The target is a DUF4154 domain-containing protein from Sphingomonadaceae.

Target sequence: MAPLKSDRLWRRWLRRTVALLATSGLAFAAPAAAPLPLEQAIKASYITKFAPFVDWPVTAFASSASPFMICLTGRDAYGAVLEEVARGQKVRGRAMQIRRVGDAAPPGGCHILVLGTAPSDTILGQVAGQPVLTVADKGAGVDGSMIRFVRQAGRVRFEIDNGAARAAHLTISSKLLGLAVAVNK

Starting binder sequence: MVKEAVKYLNNILEYYFEKVKKKGMSLKELKKELKKHYPDAIKEAVMIFIKLEEEEEKKKKKKKKKKKKKK

This is the structural model for those sequences.
């Protein structure tokens, strides 16, 4: 039932785009439904799904009731998408909260730091050694993040720098490492 | 558009989580069905999310068994 429902909703979404192309092929090389919002939704969903497979030291949390903090820095680090994906979700019994931060490193208030475009050149240095999982798109002007999204053959995949994660006292499960297209040990 | 994309992806995930978890659909069957209905970007993401969800469920079951044994 749901594949038919999802298929119809997905086809309806695509048909709105394709309908612009139905006119005699004049539509110009119409943008074949650039699924940028879908790609952002996939990346945001990966970020929330990675969290159960990474172990933070207990000292990274102020209490057993403290939220799990996902921080955003740089221009448009998919904040609206992350808020929508994380709405009502928990990880290890902790509510997920999204927090925008500026050019300064959050002082112990982040478990994941998502870097958008044009982040501060110093932000990775400011969180170095802290148990903060850093996530960015590969080639977004920041080369030192622990998880990097890559696009391969129209698919969203990711690379993991496990050495950097261990240096930050994070343990990434072998199950997550096995899904990455490249792992730096 | 962003909100609609998130809902679309979540609906697909909920459906296939239930099929795999409650109806016993294998990962091989899942891959075939996704290939029939969805573009490669969706297929790849759904396969990864379901693999991660299965691993998380296995960890929860192991913890429950250990608690029962110790009691």
């Amino acid at each position: 039932m749901a594949p038919l429902k999802s298929d119809r909703l997905w086809r309806r979404w695509l048909r709105r785009t394709v309908a612009l192309l139905a006119t005699s092929g004049l539509a110009f090389a119409a943008p074949a439904a650039a699924p940028l919002p879908l790609e952002q939704a996939i990346k945001a969903s990966y970020i929330t799904k990675f969290a159960p497979f990474v172990d933070w030291p207990v000292t990274a949390f102020a209490s057993s009731a403290s939220p799990f903090m996902i921080c955003l820095t740089g221009r448009d680090a998919y904040g609206a998408v992350l808020e929508e994906v994380a709405r009502g979700q928990k990880v290890r019994g902790r509510a997920m909260q999204i927090r925008r931060v500026g050019d300064a490193a959050p002082p112990g208030g982040c478990h994941i730091l998502v870097l958008g475009t044009a982040p501060s050149d110093t932000i990775l240095g400011q969180v170095a050694g802290q148990p903060v999982l850093t996530v960015a798109d590969k080639g977004a002007g920041v080369d030192g993040s622990m998880i990097r999204f890559v696009r391969q053959a129209g698919r969203v995949r990711f690379e993991i720098d496990n050495g950097a994660a261990r240096a930050a006292h994070l343990t990434i499960s072998s199950k997550l490492l096995g899904l990455a297209v490249a792992v730096n040990k | 558009m962003v909100k609609e994309a998130v809902k679309y992806l979540n609906n697909i995930l909920e459906y296939y989580f239930e099929k795999v978890k409650k109806k016993g659909m294998s990962l091989k069957e899942l891959k075939k069905e996704l290939k029939k209905h969805y573009p490669d970007a969706i297929k790849e993401a759904v396969m990864i999310f379901i693999k991660l969800e299965e691993e998380e469920e296995k960890k929860k079951k192991k913890k429950k068994k250990k608690k029962k044994k110790k009691k």

All structures and binding effects described here were predicted by computation, not measured.

Round 1 put aspartate in place of the binder's Glu55, a third-helix residue that rested against target Phe53 and Lys175. Carrying it, the binder was predicted to be weaker than the starting design, which stayed on as the parent, the best design so far. Asp55 kept both contacts and even formed a salt bridge with Lys175, so the contacts did not explain the loss.

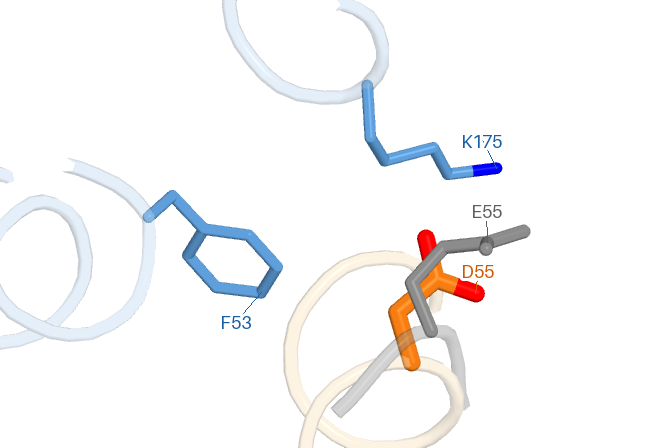
Aspartate in place of Glu55 beside target Phe53 and Lys175, with the old side chain gray, the new one orange and target residues blue. Only one of the repeated predictions is pictured each time, with dashes for its possible hydrogen bonds; the text counts only contacts that most of the models share.

Round 2 tried proline in place of Ile12, which had no lasting target contact. The resulting binder was modelled as far looser than the parent and could not be placed reliably on the target. Proline lacks the backbone hydrogen that helices rely on, so it probably disrupted the binder's first helix.

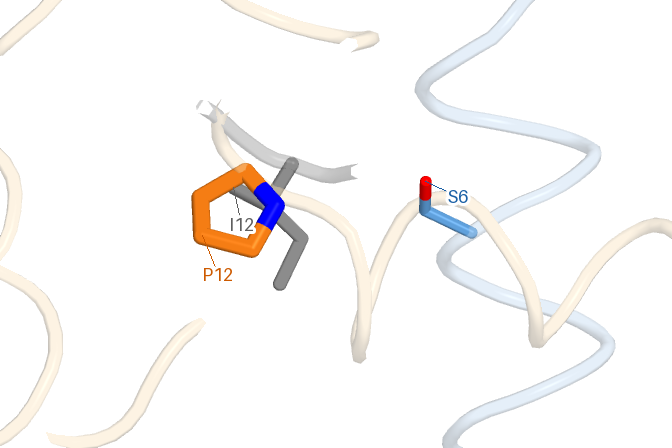
Proline in place of Ile12, overlaid on the parent's pose, with target Ser6.

Round 3 combined histidine in place of Lys3, which leaned on target Glu84 from the first helix, with phenylalanine in place of Leu27, a second-helix residue outside the interface. This binder was predicted to bind more strongly and became the parent. His3 hydrogen-bonded to Glu84, Phe27 stayed off the target, and the binder shifted, bringing its Phe49 against target Ile42. Either replacement could have been responsible.

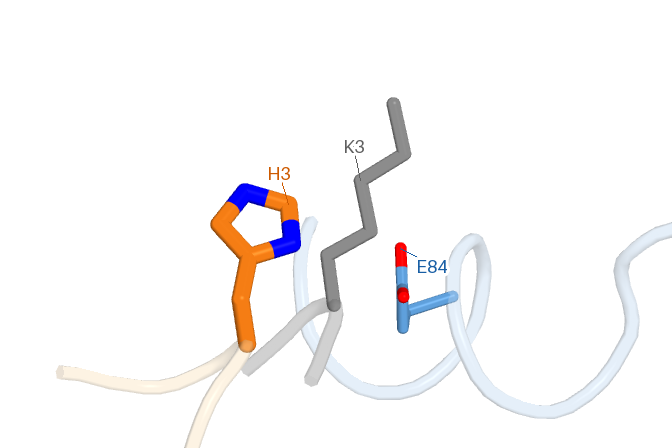
Histidine in place of Lys3, beside target Glu84.

Round 4 placed aspartate in place of Pro39, a binder loop residue without a regular target partner. In the model, this left the binder far worse at binding, and no dependable bound arrangement emerged. The rigid proline may have set the turn leading into the third helix.

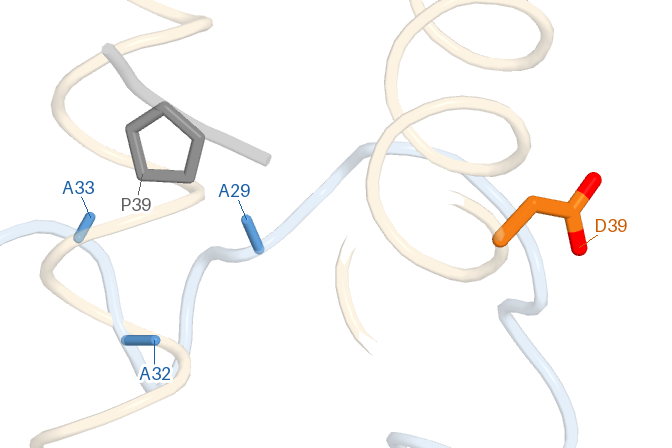
Aspartate in place of Pro39, overlaid on the parent's pose, with target Ala29, Ala32 and Ala33.

Round 5 brought asparagine in place of Ala5, which touched target Pro37 and Leu38, and aspartate in place of Glu44, which lay against target Arg155 and Arg157 and salt-bridged the latter. The binder showed a predicted gain in affinity, and both replacements were kept. Asn5 retained alanine's neighbors, while Asp44 preserved the salt bridge and the Arg155 contact. The pose moved, and binder Val2 reached target Ala80. A better overall seating may have helped, but neither replacement could be credited alone.

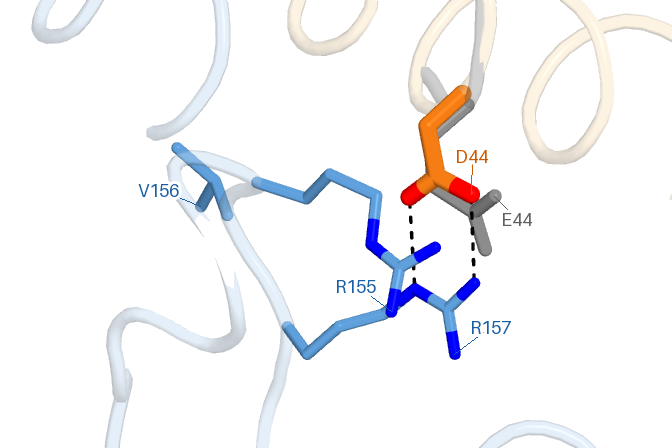
Aspartate in place of Glu44, with target Arg155, Val156 and Arg157.

Round 6 paired aspartate in place of Leu13, which grazed target Lys49, with phenylalanine in place of Pro39, which by then rested on target Ala32. Computed binding was far lower than the parent's, with no trustworthy placement on the target. Losing the proline again may have upset the loop, and a charge at position 13 may have disturbed the binder's own packing.

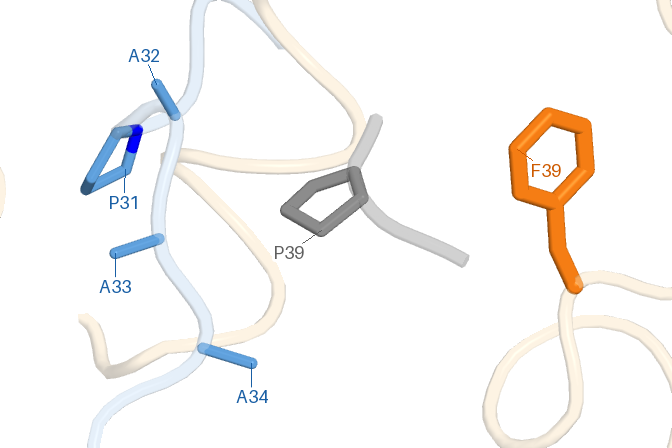
Phenylalanine in place of Pro39, overlaid on the parent's pose, with target Pro31 through Ala34.

Round 7 tested glutamate in place of His3, the hydrogen-bond partner of target Glu84, and serine in place of Asp44, which engaged target Arg155 and Arg157. Carrying both, the binder was predicted to be little different from the parent, which was retained. Glu3 touched the like-charged Glu84, and Ser44 kept the Arg155 contact but lost the salt bridge. Both changes looked unfavorable, so the contacts did not account for the tie.

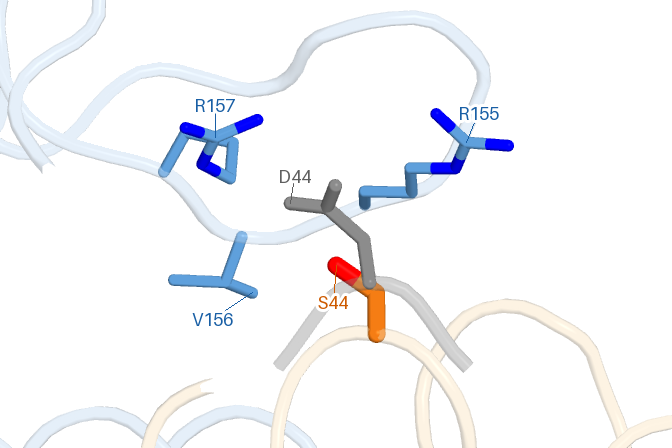
Serine in place of Asp44, with target Arg155, Val156 and Arg157.

Round 8 introduced glutamate in place of Ala41, which brushed target Ala34, Ile42, Gly154 and Arg155, and phenylalanine in place of Glu55, next to target Phe53 and Lys175. The result was a tighter binder in the model, and it became the parent. Glu41 settled against target Ile42 despite the nearby negative charge of target Glu39, while Phe55 kept the same partners. As the pose shifted, binder Asn5 left target Pro37, and binder Lys59 lost a hydrogen bond to the backbone of target Pro52. The longer side chain at 41 may have filled unused space, though this round could not separate the two replacements.

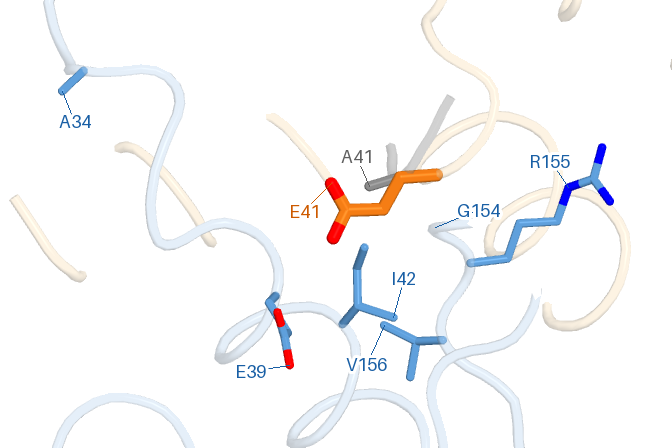
Glutamate in place of Ala41, with target residues including Glu39, Ile42 and Arg155.

Round 9 put alanine back in place of Asn5, which touched target Leu38, and lysine in place of His37, a second-helix residue with no stable target contact. This binder was predicted to bind more weakly and was dropped. It moved on the target, with Ala5 meeting Pro37 instead of Leu38. Together with round 5, this suggested a preference for asparagine, although Lys37 could also have caused the loss.

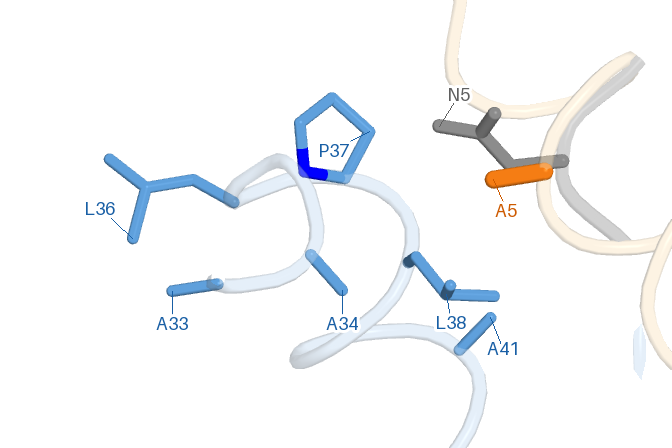
Alanine in place of Asn5, with target residues including Pro37 and Leu38.

Round 10 tried leucine in place of Phe49, a third-helix residue lying against target Ile42, Ser45, Tyr46 and Lys49. In the model, this left the binder better at binding, and it was carried forward. Leu49 gave up Ile42 but held the rest. In the adjusted pose, binder Leu52 reached target Lys49, and binder Lys59 regained its hydrogen bond to target Pro52. The smaller hydrophobic side chain probably let the helix sit better farther along its length.

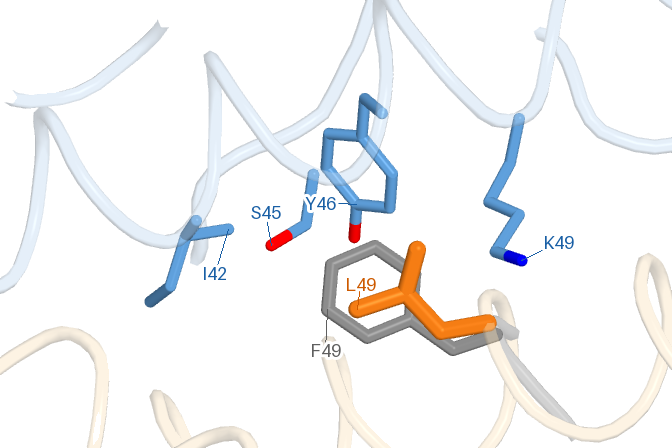
Leucine in place of Phe49, with target Ile42, Ser45, Tyr46 and Lys49.

Round 11 combined serine in place of Glu53, which formed a salt bridge with target Lys49, and glycine in place of Lys67, which lay outside the interface. Afterward, predicted affinity was about level with the parent's, and neither was adopted. The pose shifted, Ser53 only skimmed Lys49, and Gly67 found no partner. The salt bridge appeared dispensable.

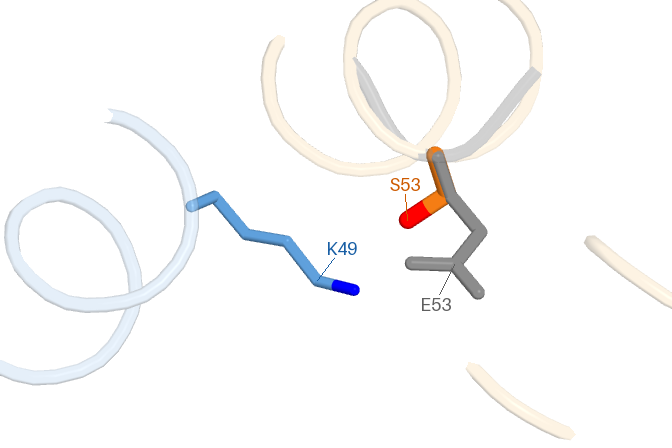
Serine in place of Glu53 near target Lys49, with the parent overlaid on the new pose.

Round 12 restored glutamate in place of Phe55, which rested on target Phe53 and Lys175. Computed binding held steady, and the parent kept Phe55. Glu55 touched the same residues, so an aromatic ring seemed unnecessary there. That pointed to Glu41 as the likelier source of the gain in round 8.

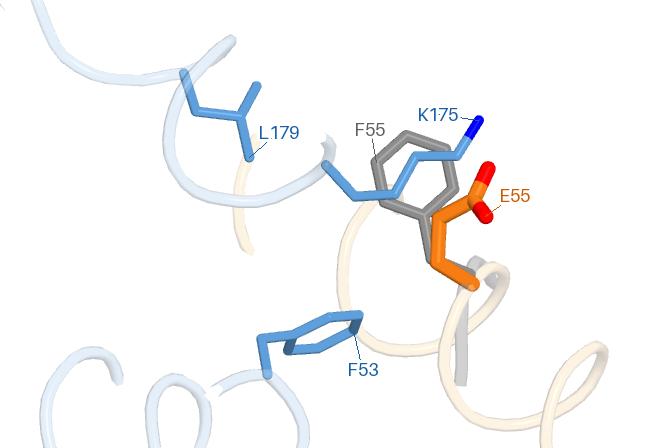
Glutamate in place of Phe55, with target Phe53, Lys175 and Leu179.

Round 13 used arginine in place of both Asn10, in the first helix, and Lys71, at the binder's tip; neither had a consistent target contact. With these, the binder was expected to be about as strong as the parent, which stood. Arg10 made a salt bridge with target Glu84 and a hydrogen bond to its backbone, while Arg71 stayed free. Such polar contacts may barely repay the cost of shedding water and fixing a flexible side chain.

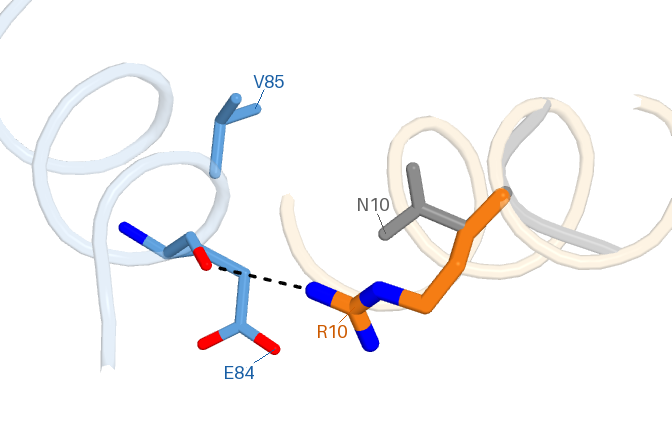
Arginine in place of Asn10, with target Glu84 and Val85.

Round 14 tested arginine in place of Lys31, on the second helix and away from the target. The resulting binder was modelled as roughly as tight as the parent and was not kept. Arg31 also lay clear of the target and preserved the charge, which probably explained the tie.

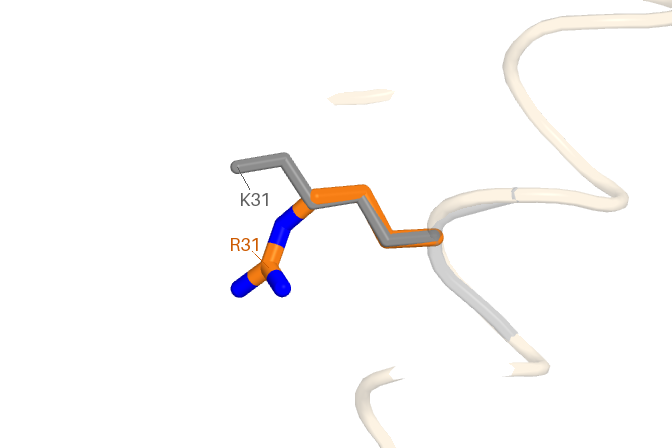
Arginine in place of Lys31, with the parent overlaid on the new pose and no target residue near enough to draw.

Round 15 put lysine in place of Leu9, which nestled against target Ala41 and Ile42, and glutamate in place of Asp44, the partner of target Arg155 and Arg157. This binder was predicted to bind far more weakly than the parent. Glu44 kept the salt bridge, but Lys9 lost hold of the target. The binder shifted, and although its Glu41 reached target Leu38, its Val2, Asn5 and Val6 lost contacts with target Val81, Leu38 and Glu84, respectively. Since earlier parents had tolerated Glu44, the likelier cause was a charge facing a hydrophobic patch.

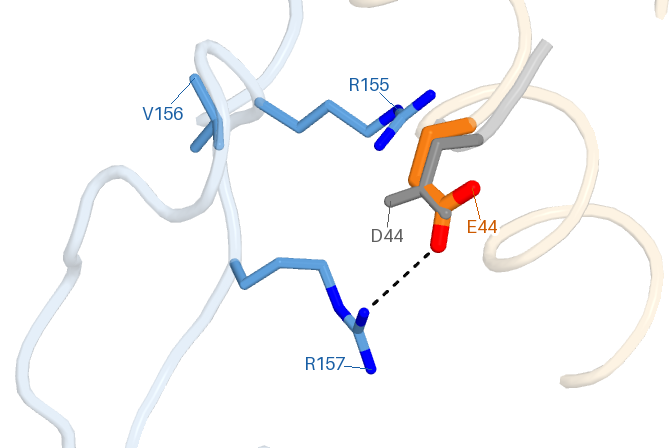
Glutamate in place of Asp44, with target Arg155, Val156 and Arg157.

Round 16 combined arginine in place of Asn10 with arginine in place of Lys31, two residues lacking firm target contacts. In the model, the pair left the binder no better or worse to speak of, and the parent remained. Arg10 again hydrogen-bonded to the backbone of target Glu84, apparently to little benefit, and Arg31 stayed out of reach.

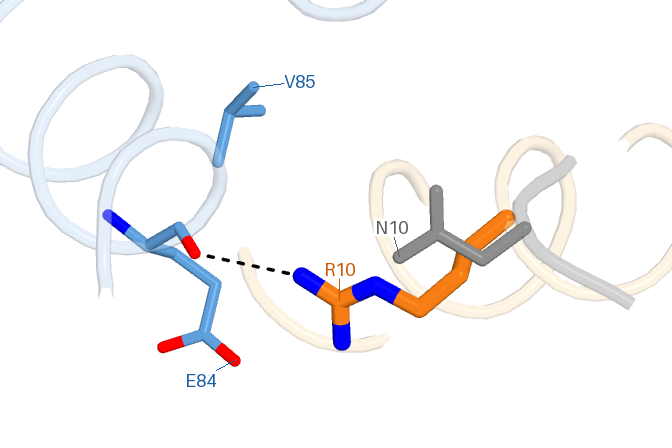
Arginine in place of Asn10, beside target Glu84 and Val85.

Round 17 tried serine alone in place of Glu53, the salt-bridge partner of target Lys49. Predicted affinity roughly matched the parent's, so Glu53 stayed. Ser53 hardly reached Lys49, but binder Glu56 took over the salt bridge, which may have compensated.

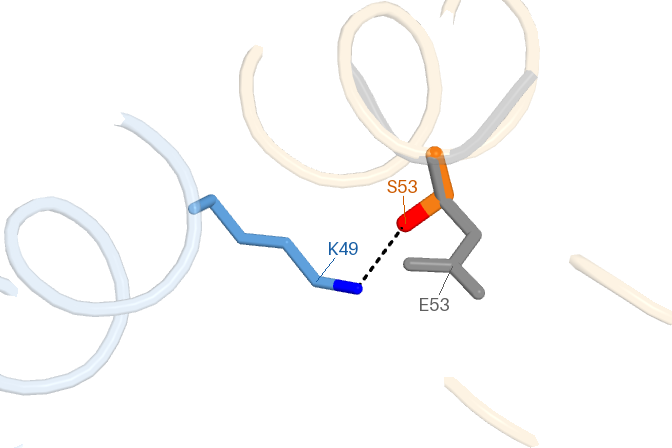
Serine in place of Glu53, beside target Lys49.

Round 18 brought leucine in place of Val6, which touched target Glu84 and Val85, and arginine in place of Ala45, which sat against target Ile42. Computed binding was far lower, and both were discarded. Leu6 kept valine's partners, while Arg45 added packing with target Tyr46 and hydrogen bonds to target Ser45 and Tyr46. Binder Asp40 reached target Arg155, and binder Asp44 switched its salt bridge from Arg157 to Arg155. Despite the extra contacts, arginine may have crowded a spot suited to alanine, though Leu6 could not be ruled out.

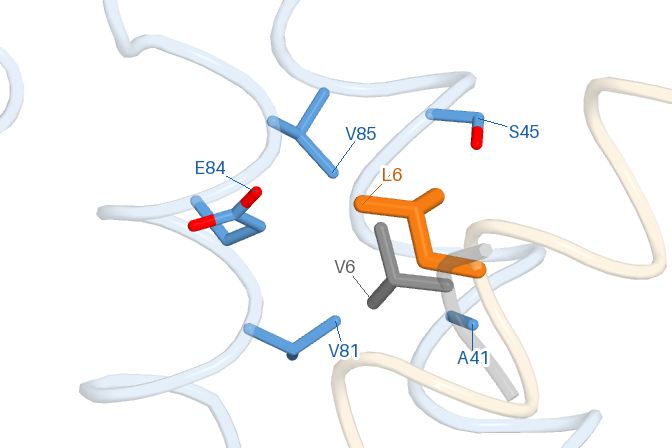
Leucine in place of Val6, with target residues including Val81, Glu84 and Val85.

The best design overall came from round 10 and was predicted to bind far better than the start. It carried His3, Asn5, Phe27, Glu41, Asp44, Leu49 and Phe55 as its replacements.

Final binder sequence: MVHENVKYLNNILEYYFEKVKKKGMSFKELKKELKKHYPDEIKDAVMILIKLEEFEEKKKKKKKKKKKKKK

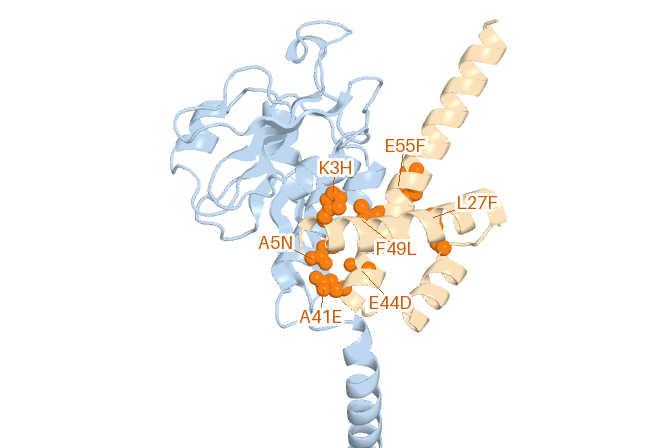
The whole final complex, with the target pale blue, the binder pale orange and side chains that differ from the start as orange spheres.

For this target, the predictions favored a largely hydrophobic face built from the binder's first and third helices. On the first, Val2 and Val6 met target Val81 and Val85, and Leu9 covered target Ala41 and Ile42. On the third, binder Ile42 met target Leu38, the small Ala45 fitted against target Ile42, and Ile48, Leu49 and Leu52 covered the target surface around Tyr46, Lys49 and Phe53. Leucine over phenylalanine at binder position 49 was the only gain shown by a lone replacement.

Around that face, the favored designs had polar residues, each introduced alongside another replacement: His3 by target Glu84, Asn5 by target Pro37 and Leu38, Asp44 by target Arg157, and Glu41, which touched target Ile42 and in the final model formed a salt bridge with target Arg151. Binder position 55 did better with glutamate or phenylalanine than with the shorter aspartate. Adding or removing a salt bridge was a poor guide to predicted affinity. The predictions argued against proline at binder position 12 and against replacing Pro39, and, less certainly because they came in pairs, against charges at Leu9 or Leu13 and a bulky residue at Ala45.